# Minibinder variants against an acyl-[acyl-carrier-protein] thioesterase

The starting design, a 66-residue minibinder, lay against an acyl-[acyl-carrier-protein] thioesterase mainly through its first two helices.

Target sequence: MEKIFKEEHQVSYGDCDETGKIQLPHLIEHFMQVSNDQLTSGGAGIHDLLKQNLGWVVVEYHLDIDRLPEAGEKITVTTNGSGYNRFFEYRDFGIIDYTNEKIVDGKSQWVILDLKNRKITEADDQMMQKFGNPYLKHMPRFKRLRPLKEYRSSKKYTVRYYDLDTNHHLTNSIYFDWMIDTLPREFLNSHTVKSIDISFKKEVQYGNQALAEVELDQDTLTSYHLISNQGEASAVAEINWKEN

Starting binder: MSDLSEEQRSLIRSVLDAAMEHGGISSDVLNKLADILDDAEDEEEQKRRLRRLRERVESGEDDFDF

Structure prediction before any mutation:
């Protein structure tokens, strides 16, 4: 049986963009926090795994967004282990608004990395069973993300000290910051994110300069994103938008 | 209580290790891995396809139509 873990939160103005809606990096940080709180309660949080030279690494996110929470809004952030397979853990996320409606739904795929040997480890049946995660014979699929075409723009970013996580690489939320920052301000202020698919490929290290590239298709309201370091892909994403 | 032999698990691990070394783990690699695990009814054919996937990943290819 899945164990749904919940935390209540009030969205601050400091977490929001100029339109008063939560910034995507902060939304991701809320998911990371609620997930770590649940895992810590069962002895599998970030700190618990670090003692064993292990770390959680996200590989895929899929988010469906009916709307983003606004400044001052009370929300419930939810998470649950949704399954595991041989080498992978799957975790769901949610945002429930004050009227008790689910306004954000997230799915994710993770691995546990042996930090000393830098190798992916097998899923731990005892750990997964403790959180009620079912074994999945058939791996859930995430959207295949296409390469960028010719019509694109770019920005460069340097990984800063505070951008690093406890696994010593760029924290996942910063990828969302960079992707959003590649889009025109007027587009961002006149459109709302409808869905996000992102795949994380290769880590970016401290002091590296990443190239964030974007292609915006105005006919389909889809943006295609590539974040690369020295010609190697670090993350690939697609964001679907809707007009305000 | 795995439904895979130790050789199959070792091959899956080697595919994942190769992906981490050669451009990272991607949806294309993971979806193909899932397809191999779902479709193969013969352990020897599954191992053959896993080795081929590893080779494609090691060469930097991102087309896994096989």
């Amino acid at each position: 049986m899945e164990k749904i873990f919940k935390e209540e939160h009030q969205v601050s103005y400091g977490d929001c963009d100029e339109t008063g809606k939560i910034q995507l990096p902060h939304l991701i940080e809320h998911f990371m926090q609620v997930s770590n709180d649940q895992l810590t309660s069962g002895g599998a949080g970030i700190h618990d795994l670090l003692k064993q030279n292990l770390g959680w690494v996200v590989v895929e996110y899929h988010l469906d967004i009916d709307r983003l929470p606004e400044a001052g809004e009370k929300i419930t952030v939810t998470t649950n282990g949704s399954g595991y397979n041989r080498f992978f853990e799957y975790r769901d996320f949610g945002i429930i608004d004050y009227t008790n409606e689910k306004i954000v739904d997230g799915k994710s795929q993770w691995v546990i990395l042996d930090l000393k040997n830098r190798k992916i480890t097998e899923a731990d049946d005892q750990m997964m069973q403790k959180f009620g995660n079912p074994y999945l014979k058939h791996m859930p699929r995430f959207k295949r993300l296409r390469p960028l075409k010719e019509y694109r723009s770019s920005k460069k970013y340097t990984v800063r000290y505070y951008d690093l996580d406890t696994n010593h690489h760029l924290t996942n939320s910063i990828y969302f910051d960079w992707m959003i920052d590649t889009l025109p301000r007027e587009f961002l202020n006149s459109h709302t994110v409808k869905s996000i698919d992102i795949s994380f490929k290769k880590e970016v290290q401290y002091g590296n300069q990443a190239l964030a590239e974007v292609e915006l298709d105005q006919d389909t309201l889809t943006s295609y994103h590539l974040i690369s370091n020295q010609g190697e892909a670090s993350a690939v994403a697609e964001i679907n938008w809707k007009e305000n | 209580m795995s439904d895979l032999s130790e050789e199959q698990r070792s091959l899956i691990r080697s595919v994942l290790d190769a992906a981490m070394e050669h451009g990272g783990i991607s949806s294309d690699v993971l979806n193909k891995l899932a397809d191999i695990l779902d479709d193969a009814e013969d352990e020897e054919e599954q191992k053959r396809r896993l080795r081929r996937l590893r080779e494609r990943v090691e060469s930097g290819e991102d087309d896994f139509d096989f």

Helix 1 set I12, L16 and M20 against a hydrophobic patch formed by target F87, F88, L113 and I120, with salt bridges to target K119 and E122 alongside. Helix 2 ran from target E60 and F88 to the loop spanning H138 to R144, whose arginines paired with binder D28, D35 and D38.

All structures and changes in binding here came from computation, not experiment. Each variant was built on the best design so far, called the reference, and its replacements were carried forward only if it did better.

## 1. D3Q+G24E

With D3Q+G24E, predicted affinity fell. The neutral Q3 lost the aspartate's salt bridge to target R86, and binder R9 now lay near that like-charged arginine. E24 found no lasting partner, although the glycine had grazed target K201 and K202. Either loop replacement could have been responsible.

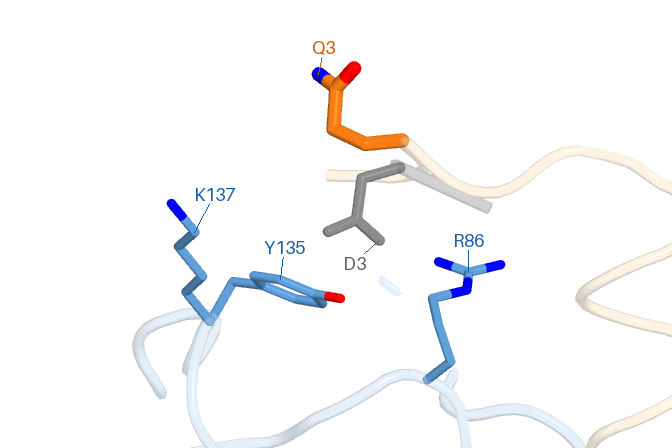
D3Q near target R86, Y135 and K137, with the old side chain gray, the new one orange and target residues blue. Each close-up shows one of several predicted models, with close polar atoms joined by dashes; a bond that most other predictions lack is treated as absent in the text.

## 2. L4I+D28H+A34L

L4I+D28H+A34L made binding far less likely, by the model. No reliable complex emerged, so the new contacts were unknown. L4 had touched target R86, and D28 had paired with target R144. A34 had sat against target M139 and R141, where leucine may have been too bulky.

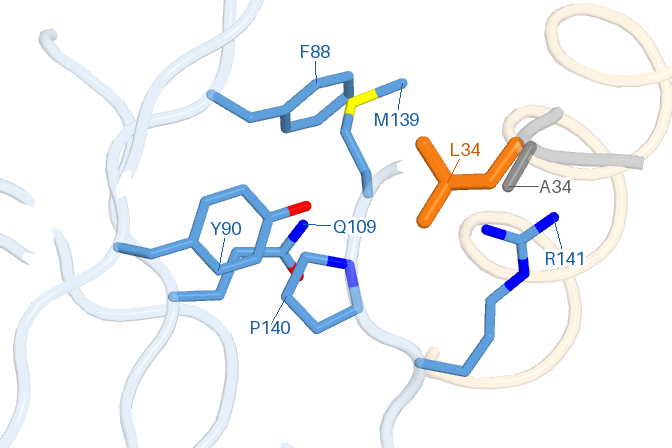
A34L with target F88, M139 and R141.

## 3. R13Y+L30W

The modelled interface deteriorated with R13Y+L30W. In helix 1, Y13 still leaned on target F87 but could not reproduce the arginine's salt bridge to E122. In helix 2, W30 kept target F88 and reached V59 and V111, while binder L16 lost F88. The larger ring may have displaced its neighbour.

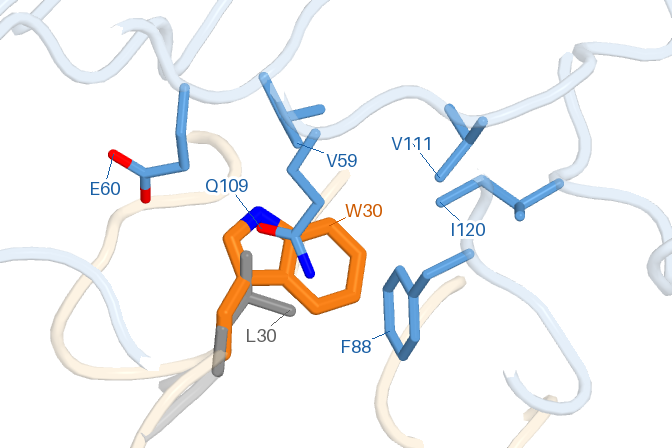
L30W among target V59, E60, F88 and V111.

## 4. L4M+S27A

L4M+S27A left predicted affinity essentially unchanged. Methionine took over the leucine's contact with target R86. At the start of helix 2, A27 kept a backbone hydrogen bond to target E60 but lost the serine's bonds to E60 and the K143 backbone. The hydroxyl therefore seemed dispensable in this setting.

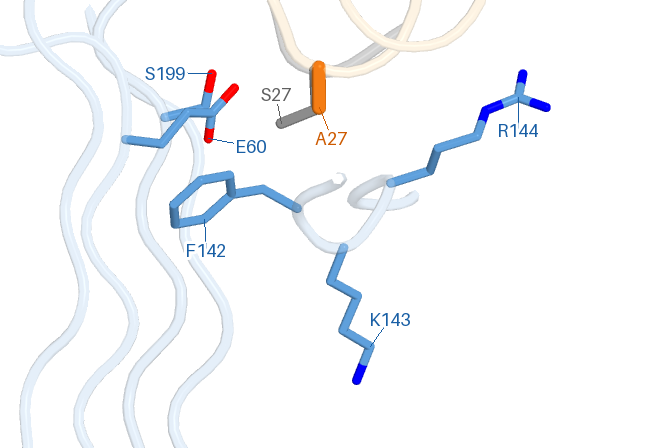
S27A beside target E60, K143 and R144.

## 5. A34N+D35P

Predicted affinity fell sharply with A34N+D35P. The model could not place this binder with confidence. Both original residues had engaged target R141, A34 through its backbone and D35 through a salt bridge. Proline removed that charge and probably disrupted helix 2, while asparagine put a polar group where alanine had met target M139.

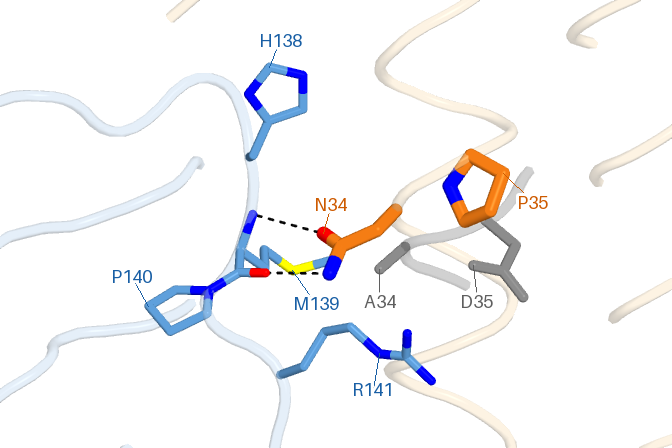
A34N+D35P beside target M139 and R141.

## 6. R13W+D38P

The R13W+D38P variant was much less likely to bind, by the model. Its placement was too uncertain to read contacts from. Neither new residue could supply the old charge pairs, binder R13 with target E122 and binder D38 with target R141. Proline may also have distorted helix 2.

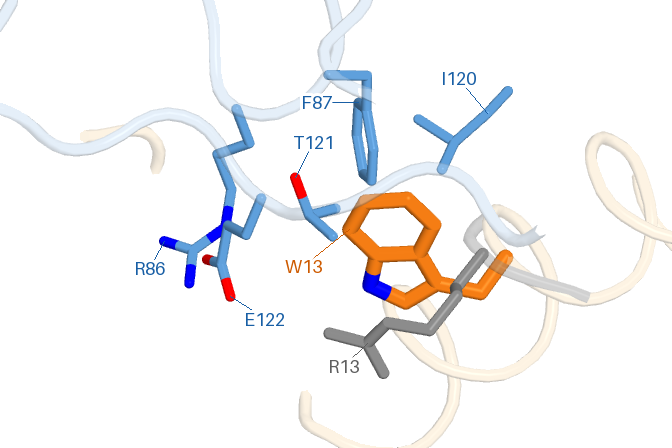
R13W near target F87, I120 and E122.

## 7. D17W+D38T

D17W+D38T caused a steep fall in predicted affinity. No dependable binding arrangement was found. D17 had paired with target K119, and D38 with R141 while also hydrogen-bonding to H138. Removing an acid from each helix may have cost too much, though the tryptophan's bulk was another possible cause.

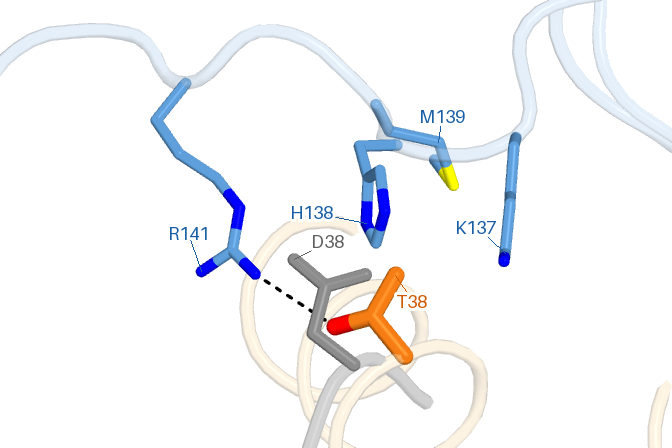
D38T beside target H138 and R141.

## 8. D28A+F66Y

With D28A+F66Y, predicted affinity rose, and this variant became the reference. A28 gave up the salt bridge to target R144, but the binder's C-terminal tail took over that arginine. Y66 lay against it and hydrogen-bonded to it, where phenylalanine had made no lasting contact, and D63 formed a new salt bridge with it.

Binder S27 also traded its side-chain bond to target E60 for one to the L145 backbone. Trimming residue 28 may have made room for the tail, but neither replacement was tested alone.

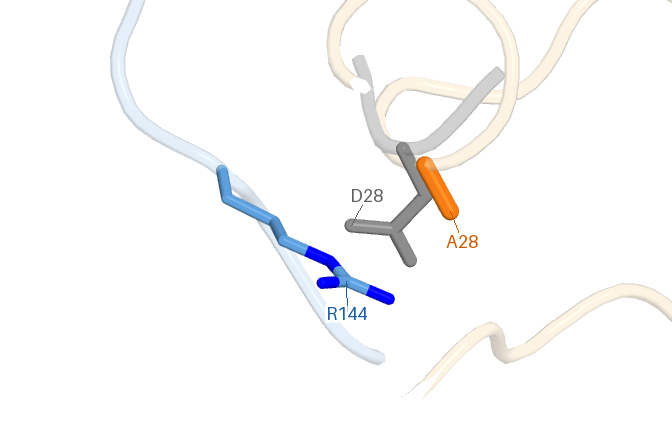
D28A next to target R144.

## 9. L33N+D35S

The modelled interface deteriorated severely with L33N+D35S. No trustworthy complex remained to inspect. In helix 2, L33 had covered target F88 and M139, a nonpolar surface poorly suited to asparagine. Serine could not replace the charge that D35 had offered target R141, so both losses may have mattered.

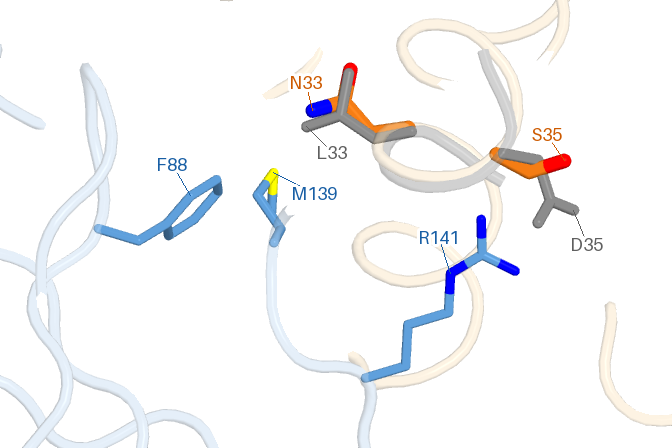
L33N+D35S with target F88, M139 and R141.

## 10. S27T+N31H+F64L

S27T+N31H+F64L improved the modelled interface and became the reference. T27 hydrogen-bonded to target E60 and touched R144, whereas the serine had engaged L145. N31 had only brushed the target loop, but the histidine ring lay against R141 and R144 and bonded to the F142 backbone.

L64 lost the phenylalanine's backbone bond to target R144, while binder D63, D65 and M20 gained backbone bonds to target R144, K201 and K202, respectively. A closer fit of helix 2 plausibly helped, though the credit could not be divided.

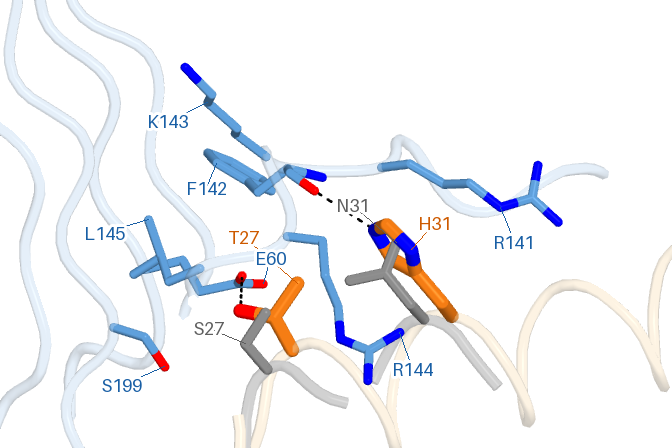
S27T+N31H among target E60, R141, F142 and R144.

## 11. D3Y+L30D

D3Y+L30D lowered predicted affinity greatly. Position 3 only skimmed target R86 before and after. D30 gained a hydrogen bond to target Q109, but gave up the leucine's packing against F88 and put a negative charge near target E60. Repulsion and lost hydrophobic contact were the likeliest causes.

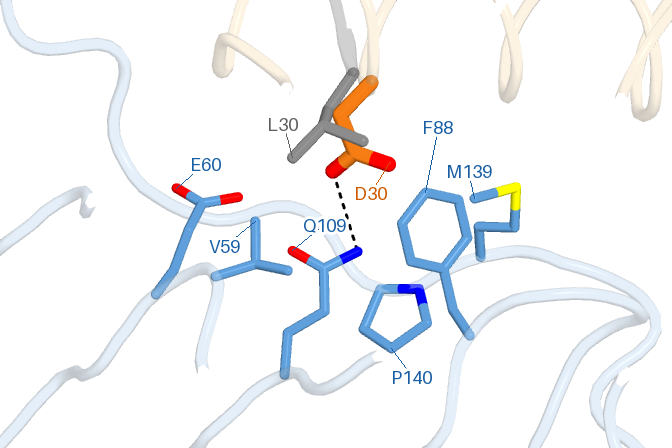
D3Y's companion replacement, L30D, among target E60, F88 and Q109.

## 12. E21T+L30Y+D35Q

The model rated E21T+L30Y+D35Q less likely to bind. T21 lost a marginal contact with target K202, and Q35 lost the salt bridge to R141. Y30 kept target F88, reached Q109 and M139, and hydrogen-bonded to Y90 and the P140 backbone. However, binder T27 let go of target E60, and H31 of R141, suggesting that the ring's extra contacts came at its neighbours' expense.

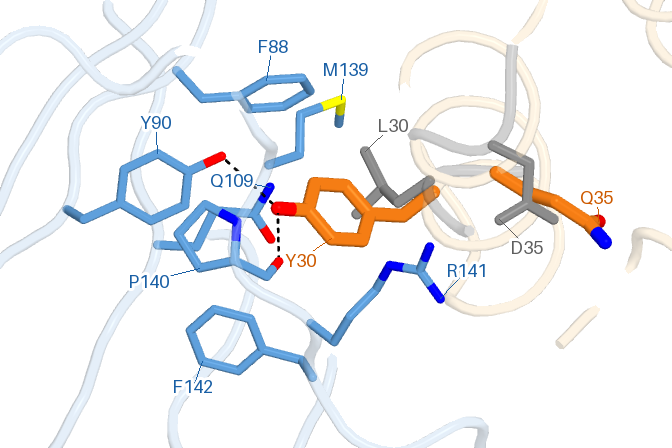
L30Y+D35Q with target F88, Y90, P140 and R141.

## 13. D17N+D65A

Predicted affinity held steady with D17N+D65A. N17 stayed against target K119 without the salt bridge and bonded to the I120 backbone, which binder R13 released. A65 kept the bond to target K201, as expected for one made through the backbone. Neither acid appeared essential.

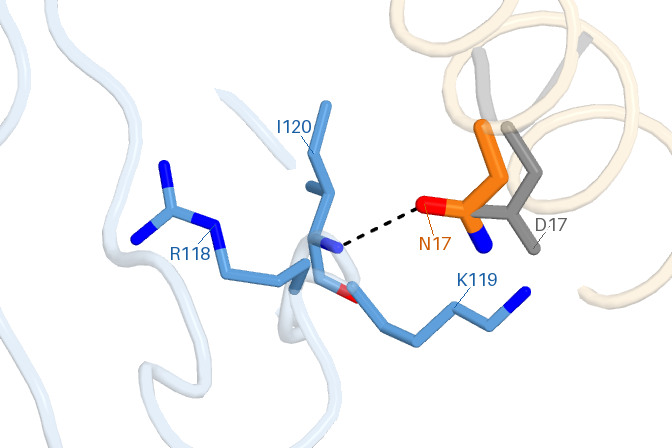
D17N beside target K119 and I120.

## 14. I12L+A34M+Y66K

I12L+A34M+Y66K made the modelled interface far worse. L12 kept target F87 and added R86, while M34 kept M139 and added R141. K66, however, lost the tyrosine's packing against target R146, P147 and V236 and its backbone bond to R144. Lysine probably suited this arginine-rich site poorly, and M34 may have crowded binder L33, which lost target M139.

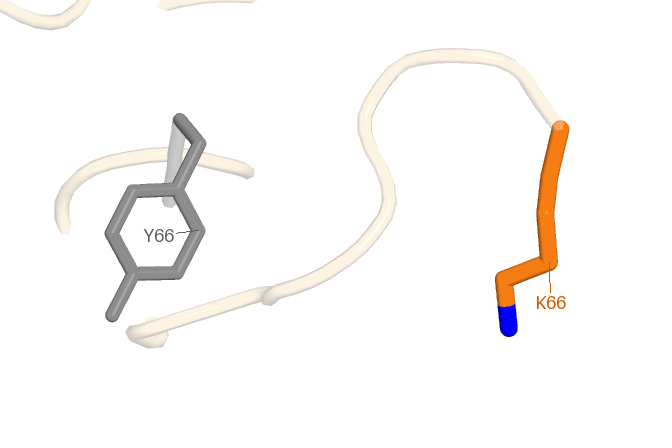
Y66K, with the old binder laid onto the new pose and no target residue close enough to draw.

## 15. D17N+D38E

D17N+D38E made no appreciable difference to predicted affinity. N17 again exchanged the target K119 salt bridge for a bond to the I120 backbone. E38 lost the hydrogen bond to target H138 but still touched it and still paired with R141. Charge seemed to matter more here than side-chain length.

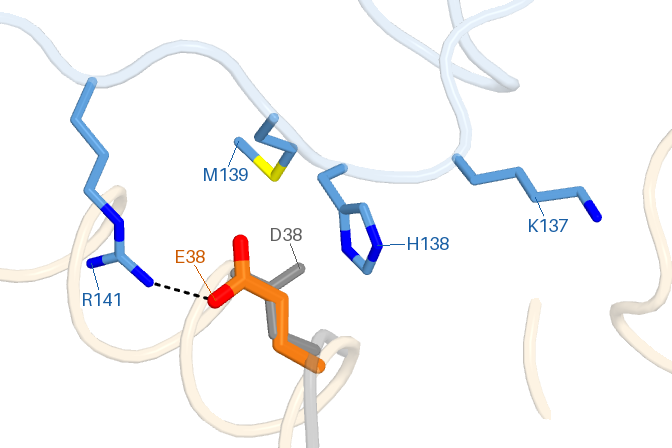
D38E beside target H138 and R141.

## 16. S2E+H22R+S59N

By the model, S2E+H22R+S59N was about as likely to bind as the reference. S2 had merely grazed target Y135, binder positions 22 and 59 had no persistent partners, and none of the new residues found one. The backbone bond to target K202 simply moved from binder M20 to G23.

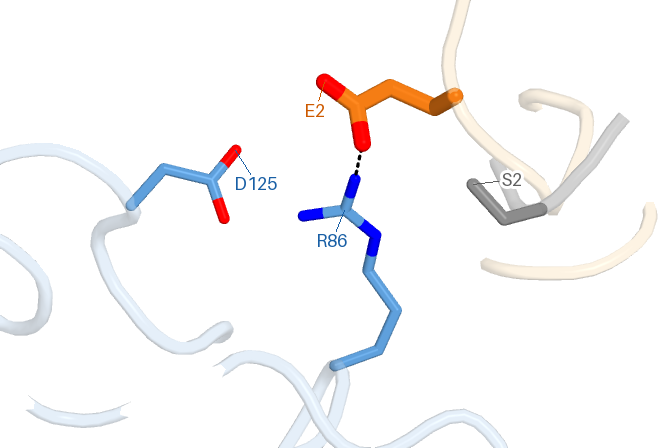
S2E near target R86 and D125, with the old binder laid onto the new pose.

## 17. R9L+G60E

With R9L+G60E, the modelled interface was neither better nor worse overall. L9 still touched target R86, shedding both the arginine's repulsion from it and the salt bridge to target E122. Those effects may have cancelled. Binder position 60, in a loop, made no lasting contact as either residue.

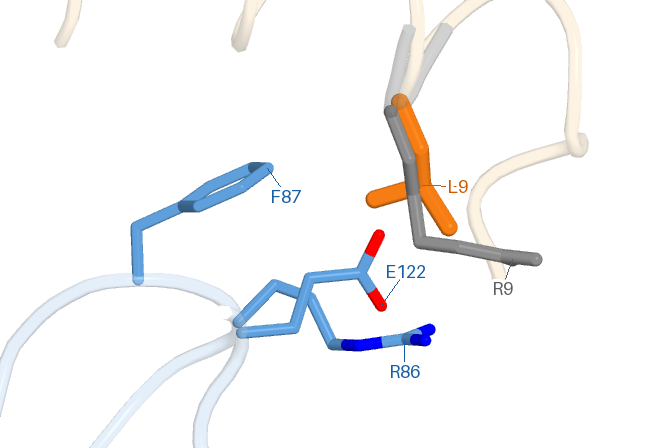
R9L near target R86, F87 and E122.

## 18. L4I+R13L+Y66D

Predicted affinity fell with L4I+R13L+Y66D. I4 added target F87 to its R86 contact. L13 kept F87 but lost the salt bridge to target E122 and the bond to the I120 backbone. D66 held none of the tyrosine's contacts despite the nearby target arginines, suggesting that this site favored a ring over either charge.

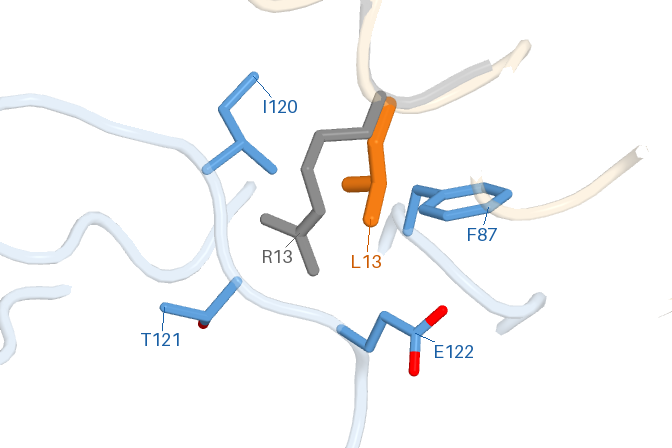
R13L with target F87, I120 and E122.

## The final design

The best design was variant 10, which carried S27T+D28A+N31H+F64L+F66Y relative to the start. Its predicted affinity was far higher than the starting design's, and its interface was modelled with confidence.

Final binder: MSDLSEEQRSLIRSVLDAAMEHGGISTAVLHKLADILDDAEDEEEQKRRLRRLRERVESGEDDLDY

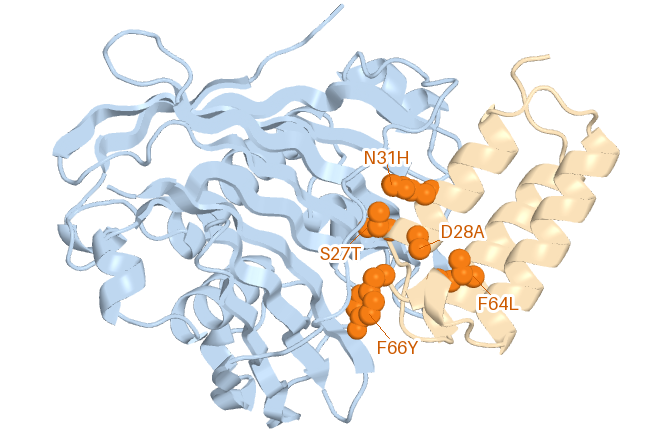
The final complex, with the target pale blue, the binder pale orange and side chains that differ from the start as orange spheres.

## What the predictions favor

Because replacements always came in groups, these preferences are inferences. The predictions favor a hydrophobic core, with binder I12, L16, M20 and I25 covering target F87, F88 and I120, and binder L33 and A34 against target M139. Leucine suits position 30, between target E60 and F88, where variants with aromatic rings or an acid fared worse. Every variant that enlarged A34 fared far worse.

Around that core, the predictions favor arginine at 13 for target E122 and acids at 35 and 38 for target R141, with glutamate acceptable at 38. The charges at binder 9, 17 and 65 appear optional.

Along the target loop from R141 to P147, they favor the combination of threonine at 27, a small residue at 28, histidine at 31 and a tail anchored by tyrosine at 66. The main things to avoid are proline in helix 2, a polar residue at 33, bulk at 34, an acid at 30 and a charged side chain at 66.